# Mutating a nanobody against a bacterial DUF2442 protein

The target was a bacterial protein containing DUF2442, a domain of unknown function, and the sequence used here may be a single domain of the full protein. The site spanned strands, loops and short stretches of helix, with aromatic side chains lying alongside several acidic ones.

Target sequence: MFYKVRDVKPCSNYELLVSFMNGETKLYAVAPLFRKWKPFEMLQSTKGLFEQVKVDAGGYGISWNDEIDLSCNELYHNGVPAR

Starting nanobody: QVQLQESGGGLVQAGGSLTLSCAVSGLPFPTYKMGWFRQAPGKEREFVAAIKWDGDTTYYTDSVKGRFTISRDNAKNTVFLQMNSLKPEDTAVYYCAALDIPLSGGVFYPEYYPYWGQGTQVTVSS

Backbone model:
């Protein structure tokens, strides 16, 4: 039911390589969120912020700061298999 | 179907304490940010506290800092609000709410929360 995150790596073009505790790895595109959630534009406009992403305690999500985050289930259901 | 059910409200004297609970069903609770709001008669609903899915990242309105503590139990799908040193100004209907957007900065704003409880009355007498 919960696809907990094990690791997250920021990649080019605002993509994330997300490894899940179940052994799966997915690519998640963050750029579509820029037009949906205005604060996400800071990931594009603030140098270095996108690369600061970390896995939250418990693996239920990832965060760039106290304002911008994504849940593990968002990453899993809307990511694509990375091979 | 999603249900949020608050409990623990009541009448208490100033300086007293109450613990509010909110039982949540019908959603994947551990991936939701949870918030408490309150509404006094004739006022808009205002933010009180919120807690992120990690159980450690918390947010409070200034007037309750040091007096109120939000916590959650992801195994029991329950969020709590421990209210200490209560004041007459804390009198309100308290609402539990659940948020699934990617913005923790959104926890402060009631319009972002898709799911709400029915509220529990807290009355603080002097």
């Amino acid at each position: 039911m919960f696809y907990k995150v094990r690791d997250v790596k920021p990649c080019s073009n605002y993509e994330l390589l997300v490894s899940f505790m179940n052994g799966e790895t997915k690519l998640y595109a963050v750029a579509p969120l820029f037009r949906k959630w205005k604060p996400f534009e800071m990931l594009q406009s603030t140098k270095g912020l996108f690369e600061q992403v970390k896995v939250d305690a418990g693996g239920y999500g990832i965060s760039w700061n106290d304002e911008i985050d994504l849940s593990c289930n968002e990453l899993y259901h809307n990511g694509v298999p990375a091979r | 179907q999603v249900q949020l059910q608050e409990s623990g409200g009541g009448l208490v004297q100033a300086g007293g304490s109450l613990t509010l609970s909110c039982a949540v069903s019908g959603l994947p609770f551990p991936t939701y940010k949870m918030g408490w709001f309150r509404q006094a008669p004739g006022k808009e609903r205002e933010f009180v506290a919120a807690i992120k899915w990690d159980g450690d990242t918390t947010y409070y309105t200034d007037s309750v800092k040091g007096r109120f503590t939000i916590s959650r139990d992801n195994a029991k799908n329950t969020v709590f609000l421990q209210m200490n040193s209560l004041k007459p100004e804390d009198t309100a209907v308290y609402y539990c709410a659940a948020l699934d957007i990617p913005l923790s900065g959104g926890v402060f704003y009631p319009e972002y929360y898709p799911y709400w409880g029915q509220g529990t009355q807290v009355t603080v007498s002097s």

Residues are numbered sequentially along each chain, without an antibody numbering scheme. At the start, the binder's CDR1 lay against target F2 and Y60, CDR2 reached target D56 and the strands around D69, and CDR3 ran past target E67 toward W37, P39 and F40.

Nothing was measured in a lab: every structure was computed, and each effect was judged from the predicted interface. In each round a script mutated the best design so far, called the reference, and the variant was compared with it.

Round 1. The W53->L substitution was predicted to reduce affinity for the target. In the reference, this CDR2 tryptophan hydrogen-bonded to target D56 and rested against D56, Y60, G61, D69, L70 and S71. With leucine, the binder could not be placed reliably. Leucine has neither the broad ring nor its hydrogen-bond donor, and either loss may have mattered. W53 stayed.

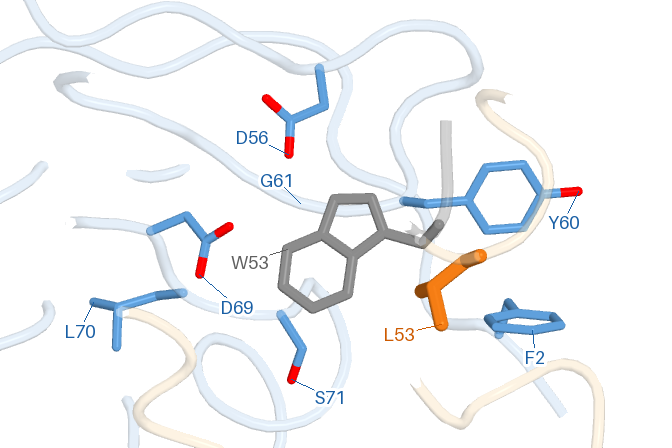
W53->L among target D56, Y60, G61 and D69, with the old side chain in gray, the new one in orange and target residues in blue. Dashes in these pictures mark polar contacts in a single prediction; a bond that most other predictions lack is treated as absent in the text.

Round 2. K33->R was annotated as affinity-reducing in the prediction. The binder's K33, in CDR1, formed a salt bridge with target D69, whereas the arginine variant had no dependable docked structure. Since arginine keeps the positive charge, its longer reach or wider tip may have been the difficulty. The lysine was kept.

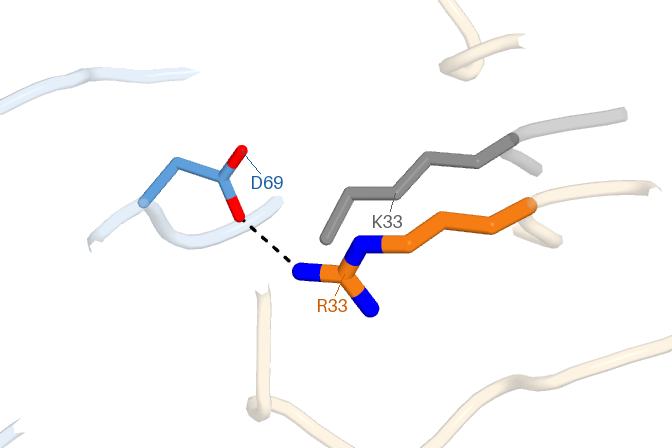
K33->R beside target D69.

Round 3. The binder with W53->H was a weaker predicted hit than the reference and was dropped. Histidine is aromatic and can donate a hydrogen bond, yet its binding position was as uncertain as leucine's. Together, these results suggested that the target surface from D56 to S71 called for the full breadth of tryptophan.

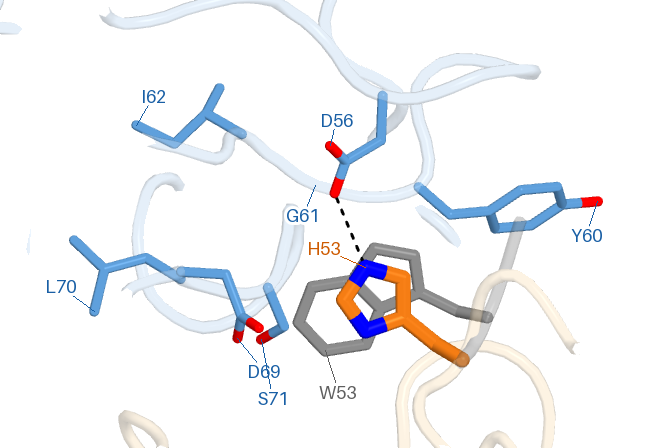
W53->H with target D56, Y60, G61, D69, L70 and S71.

Round 4. For the K52->S variant, modelled binding to the target deteriorated. This CDR2 lysine had formed salt bridges with target D56 and D69 and a hydrogen bond with S63. The serine variant gave no trustworthy complex, plausibly because a short, neutral side chain could neither reach the aspartates nor offset their charge. The reference was unchanged.

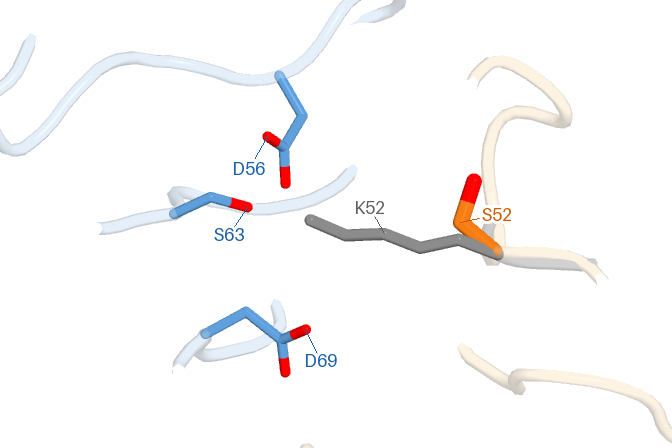
K52->S laid onto the earlier design's pose, near target D56, S63 and D69.

Round 5. Once the binder acquired S104->M, the complex was predicted to be far more stable. The CDR3 serine had touched target E67, shared a main-chain hydrogen bond with it, and hydrogen-bonded to D69. Methionine gave up the bond to D69 but kept the E67 contacts and extended to D66, while the backbone of binder G105 registered a new hydrogen bond to E67. A long, flexible side chain can lie along the carbon portions of acidic residues, which may have seated the loop better. This variant became the reference.

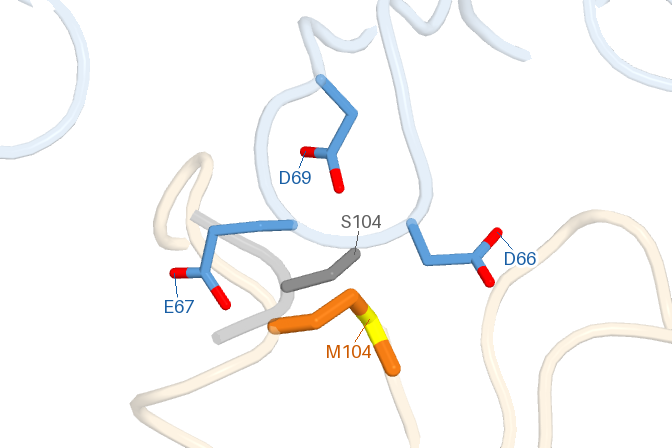
S104->M next to target D66, E67 and D69.

Round 6. According to the prediction, L103->G made the binder much worse at holding the target. The CDR3 leucine had nestled against target W37, P39 and F40, while glycine offered only a backbone hydrogen bond to D69. Binder P102 also lost its main-chain bond to D69, and G105 its bond to E67. Removing the hydrophobic side chain apparently unsettled the surrounding loop, and the mutation was discarded.

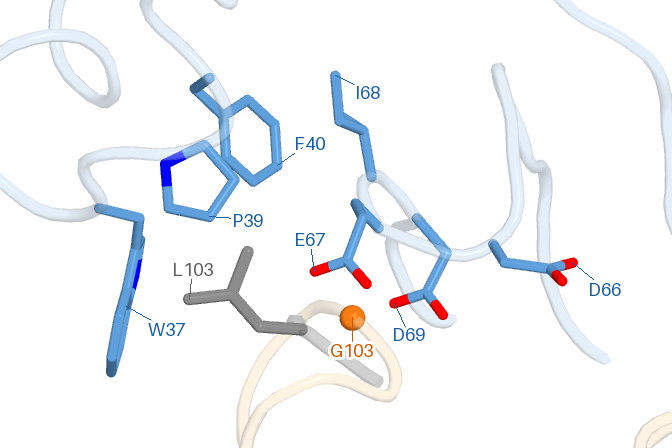
L103->G with target W37, P39, F40 and D69.

Round 7. The P30->F substitution was predicted to reduce affinity sharply. The binder's P30, in CDR1, sat against target F2 and Y60. An extra aromatic ring might seem a natural partner for them, but no convincing docked arrangement emerged. Phenylalanine may have been too bulky for the spot the compact proline occupied, so P30 remained.

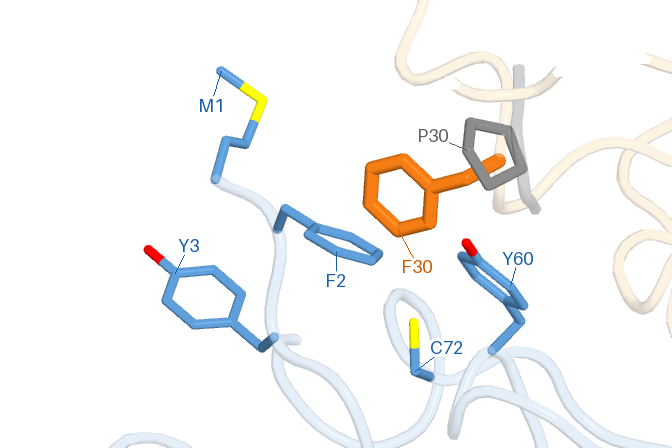
P30->F near target F2 and Y60.

Round 8. The computed verdict on L103->I was affinity-enhancing. Isoleucine touched the same target residues as leucine, W37, P39 and F40, so the contacts did not explain the gain. Its branch close to the backbone may have subtly changed the fit or the loop's shape. The new reference carried S104->M + L103->I.

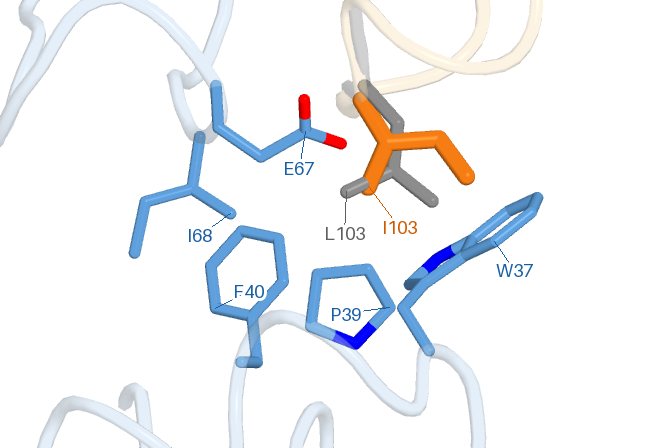
L103->I against target W37, P39 and F40.

Round 9. With M104->H, the binder came out as a far weaker predicted hit than the reference. Methionine had lain along target D66 and E67, but the histidine variant could not be docked with any certainty. A rigid, polar ring perhaps could not follow the surface as the flexible chain did, or fit as easily as the original small serine. M104 was retained.

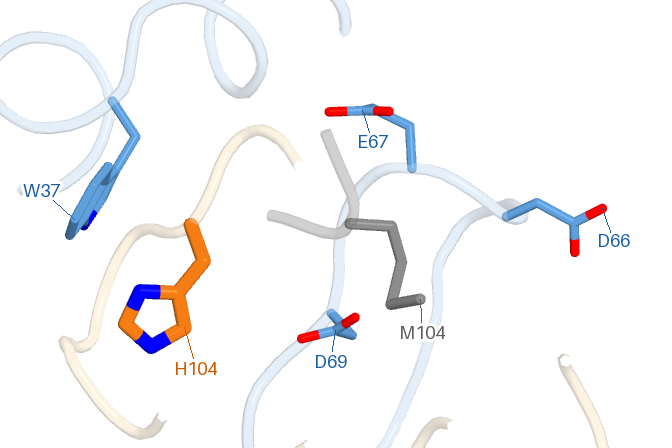
M104->H superimposed on the earlier design's pose, beside target D66, E67 and D69.

Round 10. Predicted binding deteriorated badly for the P30->L variant, which was set aside. Proline's contacts with target F2 and Y60 gave way to an unreliable model of the complex. As with phenylalanine, a larger hydrophobic side chain was no substitute, hinting at limited room or a preferred CDR1 shape.

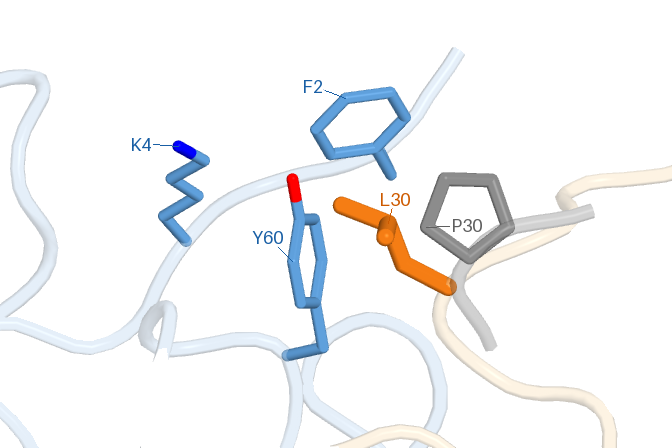
P30->L overlaid on the earlier design's pose, near target F2 and Y60.

Round 11. With D54->Y in the binder, the complex was expected to be less stable. This CDR2 aspartate sat close to the like charge of target D56, and tyrosine removed that pairing while adding contacts with A57, G58 and Y60. However, binder T31 lost touch with target N73, and the binder's framework residue N74 with target Y60. The ring may have gained its local contacts by nudging other parts of the binder away. D54 stayed.

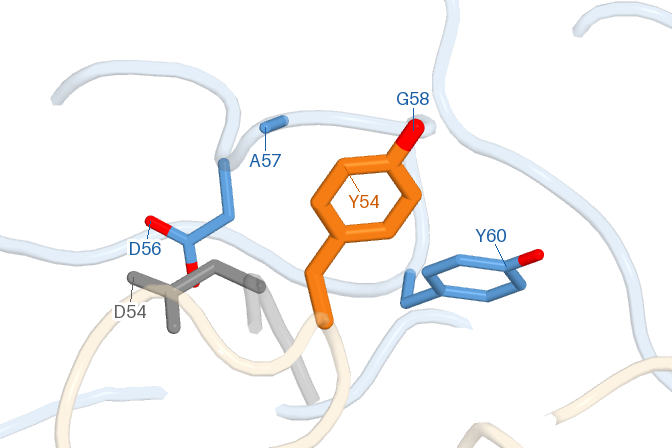
D54->Y with target D56, A57, G58 and Y60.

Round 12. In the model, G105->S made the binder better at holding the target. The CDR3 glycine had bonded to target E67 through its backbone alone. Serine preserved that bond and added another to E67 from its side chain. A small hydroxyl suits an acidic neighbor, and replacing glycine may also have steadied the loop. The reference now carried S104->M + L103->I + G105->S.

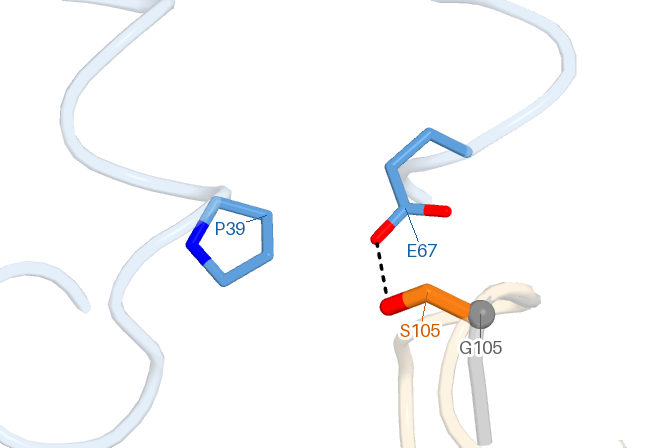
G105->S beside target E67 and P39.

Round 13. The I103->L substitution was predicted to be roughly neutral for affinity. Restoring leucine kept the contacts with target W37, P39 and F40 and added one with E67. Isoleucine's advantage from round 8 was not evident with S105 present, so the choice between them seemed to depend on context. With nothing clearly gained, I103 stayed.

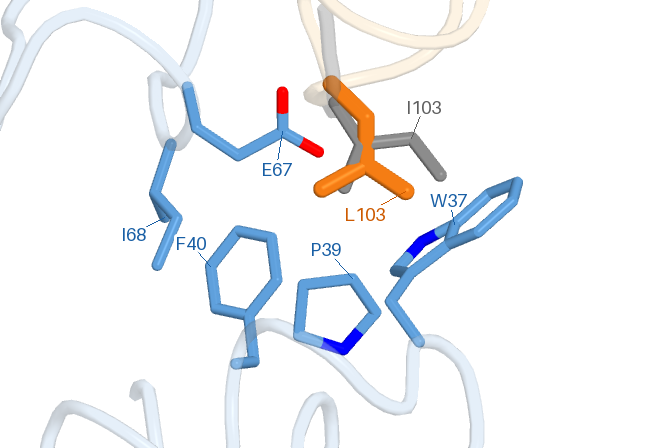
I103->L with target W37, P39, F40 and E67.

Round 14. The prediction classed I101->L as essentially affinity-neutral. Both side chains at this CDR3 position leaned on target W37, which suggested that the ring needed a nonpolar partner here but was indifferent to where it branched. The reference kept I101.

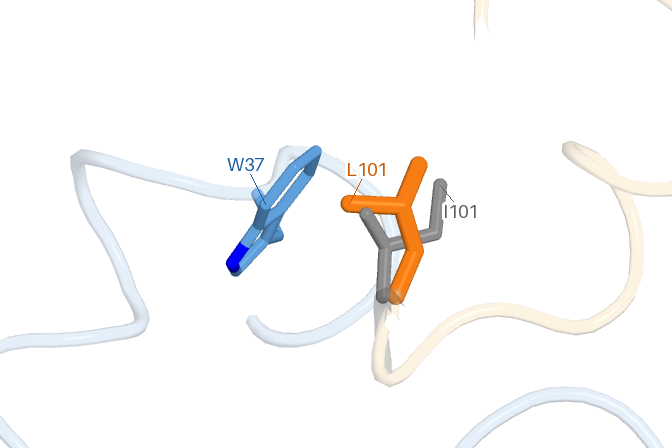
I101->L against target W37.

Round 15. The binder carrying I103->S was modelled as a much weaker hit than the reference and was not kept. Where isoleucine had pressed against target W37, P39 and F40, serine only grazed P39, E67 and D69. This echoed the glycine result: the hydrophobic patch appeared to need a substantial nonpolar side chain to cover it.

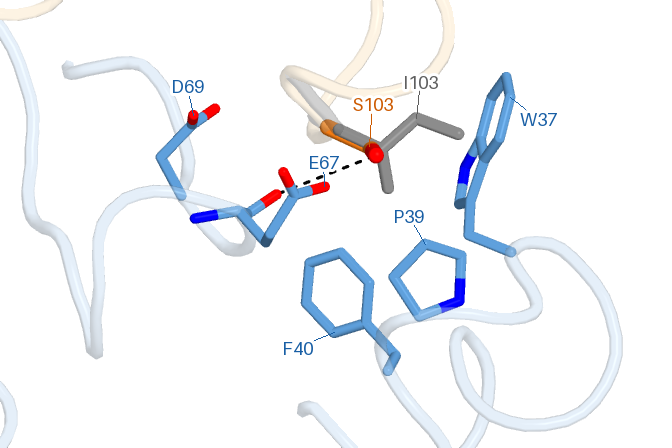
I103->S near target W37, P39, F40, E67 and D69.

Round 16. For the P30->W variant, predicted binding declined. Tryptophan kept proline's contact with target Y60 but lost the one with F2. The penalty was milder than those of phenylalanine and leucine on earlier references, so size alone did not order the results. Still, every larger residue tried here fell short, and proline stayed.

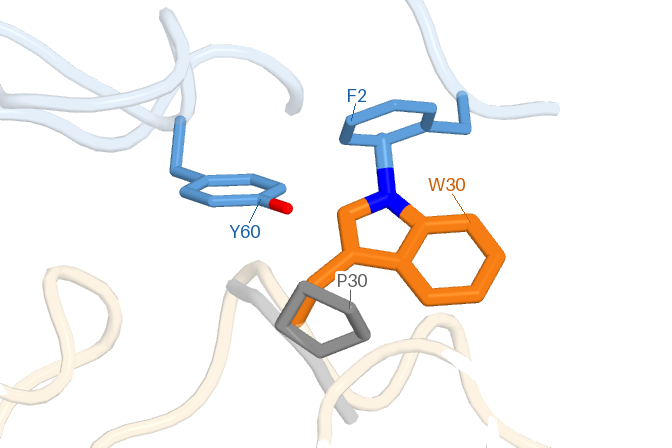
P30->W with target F2 and Y60.

Round 17. When the current reference acquired K52->S, the computed complex was less stable, as in round 4. This time the model showed serine making no lasting contact with the target, leaving D56, S63 and D69 without the lysine. Binder W53 also slipped off target Y60, and M104 off D66, although T31 picked up target S71. The CDR3 changes apparently could not make up for the missing charge, and K52 was kept.

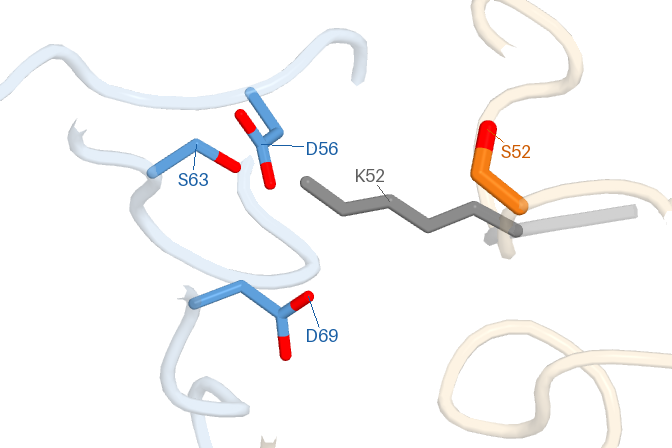
K52->S with target D56, S63 and D69.

Round 18. By the prediction, P102->G left the binder far worse at holding the target. This CDR3 proline had rested on target W37 and F40 while its main chain hydrogen-bonded to that of D69. The glycine variant had no well-defined binding position and was dropped. It probably lost both the ring's nonpolar surface and the stiffness that lined up the backbone.

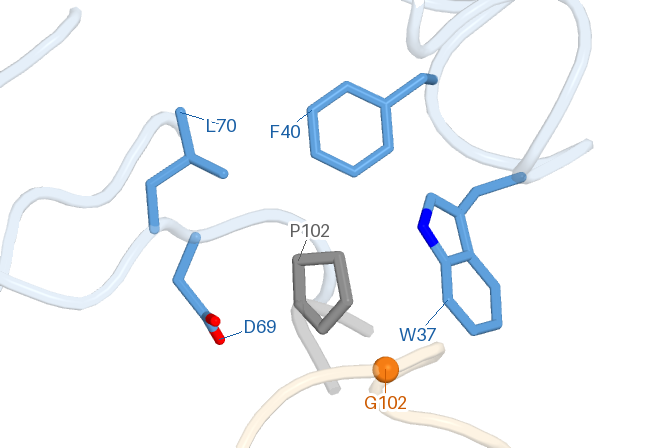
P102->G placed on the earlier design's pose, by target W37, F40, D69 and L70.

Round 19. The P30->A substitution was predicted to leave affinity about the same. Alanine preserved the contacts with target F2 and Y60, and binder T31 gained one with target S71. Proline's ring therefore seemed dispensable, and compactness the likelier requirement. Lacking a clear gain, the variant did not replace the reference.

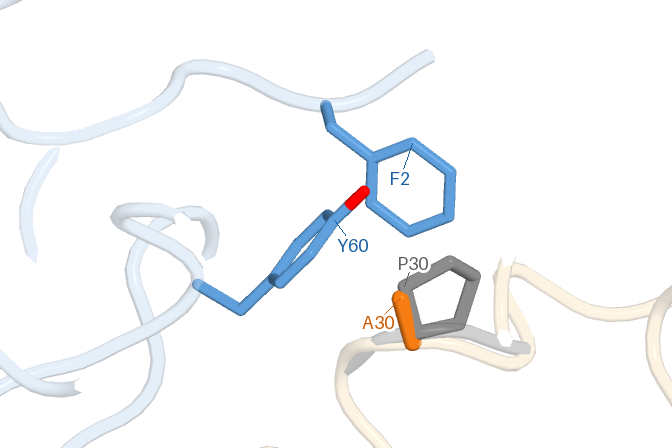
P30->A between target F2 and Y60.

The best design overall was the reference from round 12, with L103->I + S104->M + G105->S, all in CDR3. Its interface was modelled with confidence, and its predicted binding was far better than that of the starting nanobody.

Final nanobody: QVQLQESGGGLVQAGGSLTLSCAVSGLPFPTYKMGWFRQAPGKEREFVAAIKWDGDTTYYTDSVKGRFTISRDNAKNTVFLQMNSLKPEDTAVYYCAALDIPIMSGVFYPEYYPYWGQGTQVTVSS

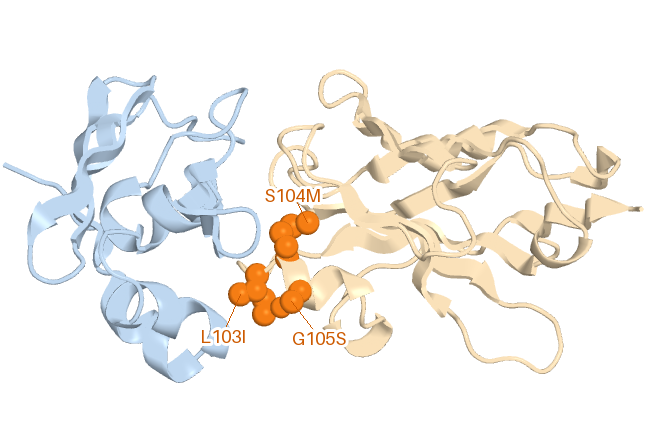
The whole final complex, with the target in pale blue, the binder in pale orange and the side chains that differ from the start as orange spheres.

For this target, the predictions favored lysines at binder positions 33 and 52 to meet the acidic patch of D56 and D69, and tryptophan at 53 to cover the adjoining surface. The target's W37, P39 and F40 were best served by proline at binder position 102 and isoleucine or leucine at 101 and 103. Along target D66 and E67, the preference was for a flexible methionine at 104 and a hydrogen-bonding serine at 105, while target F2 and Y60 suited a compact proline or alanine at 30.

The predictions argued against bulk at binder position 30, smaller residues at 52 and 53, glycine at 102, and glycine or serine at 103. They also disfavored histidine at 104, arginine at 33 despite its matching charge, and tyrosine at 54 even though it removed an apparent repulsion.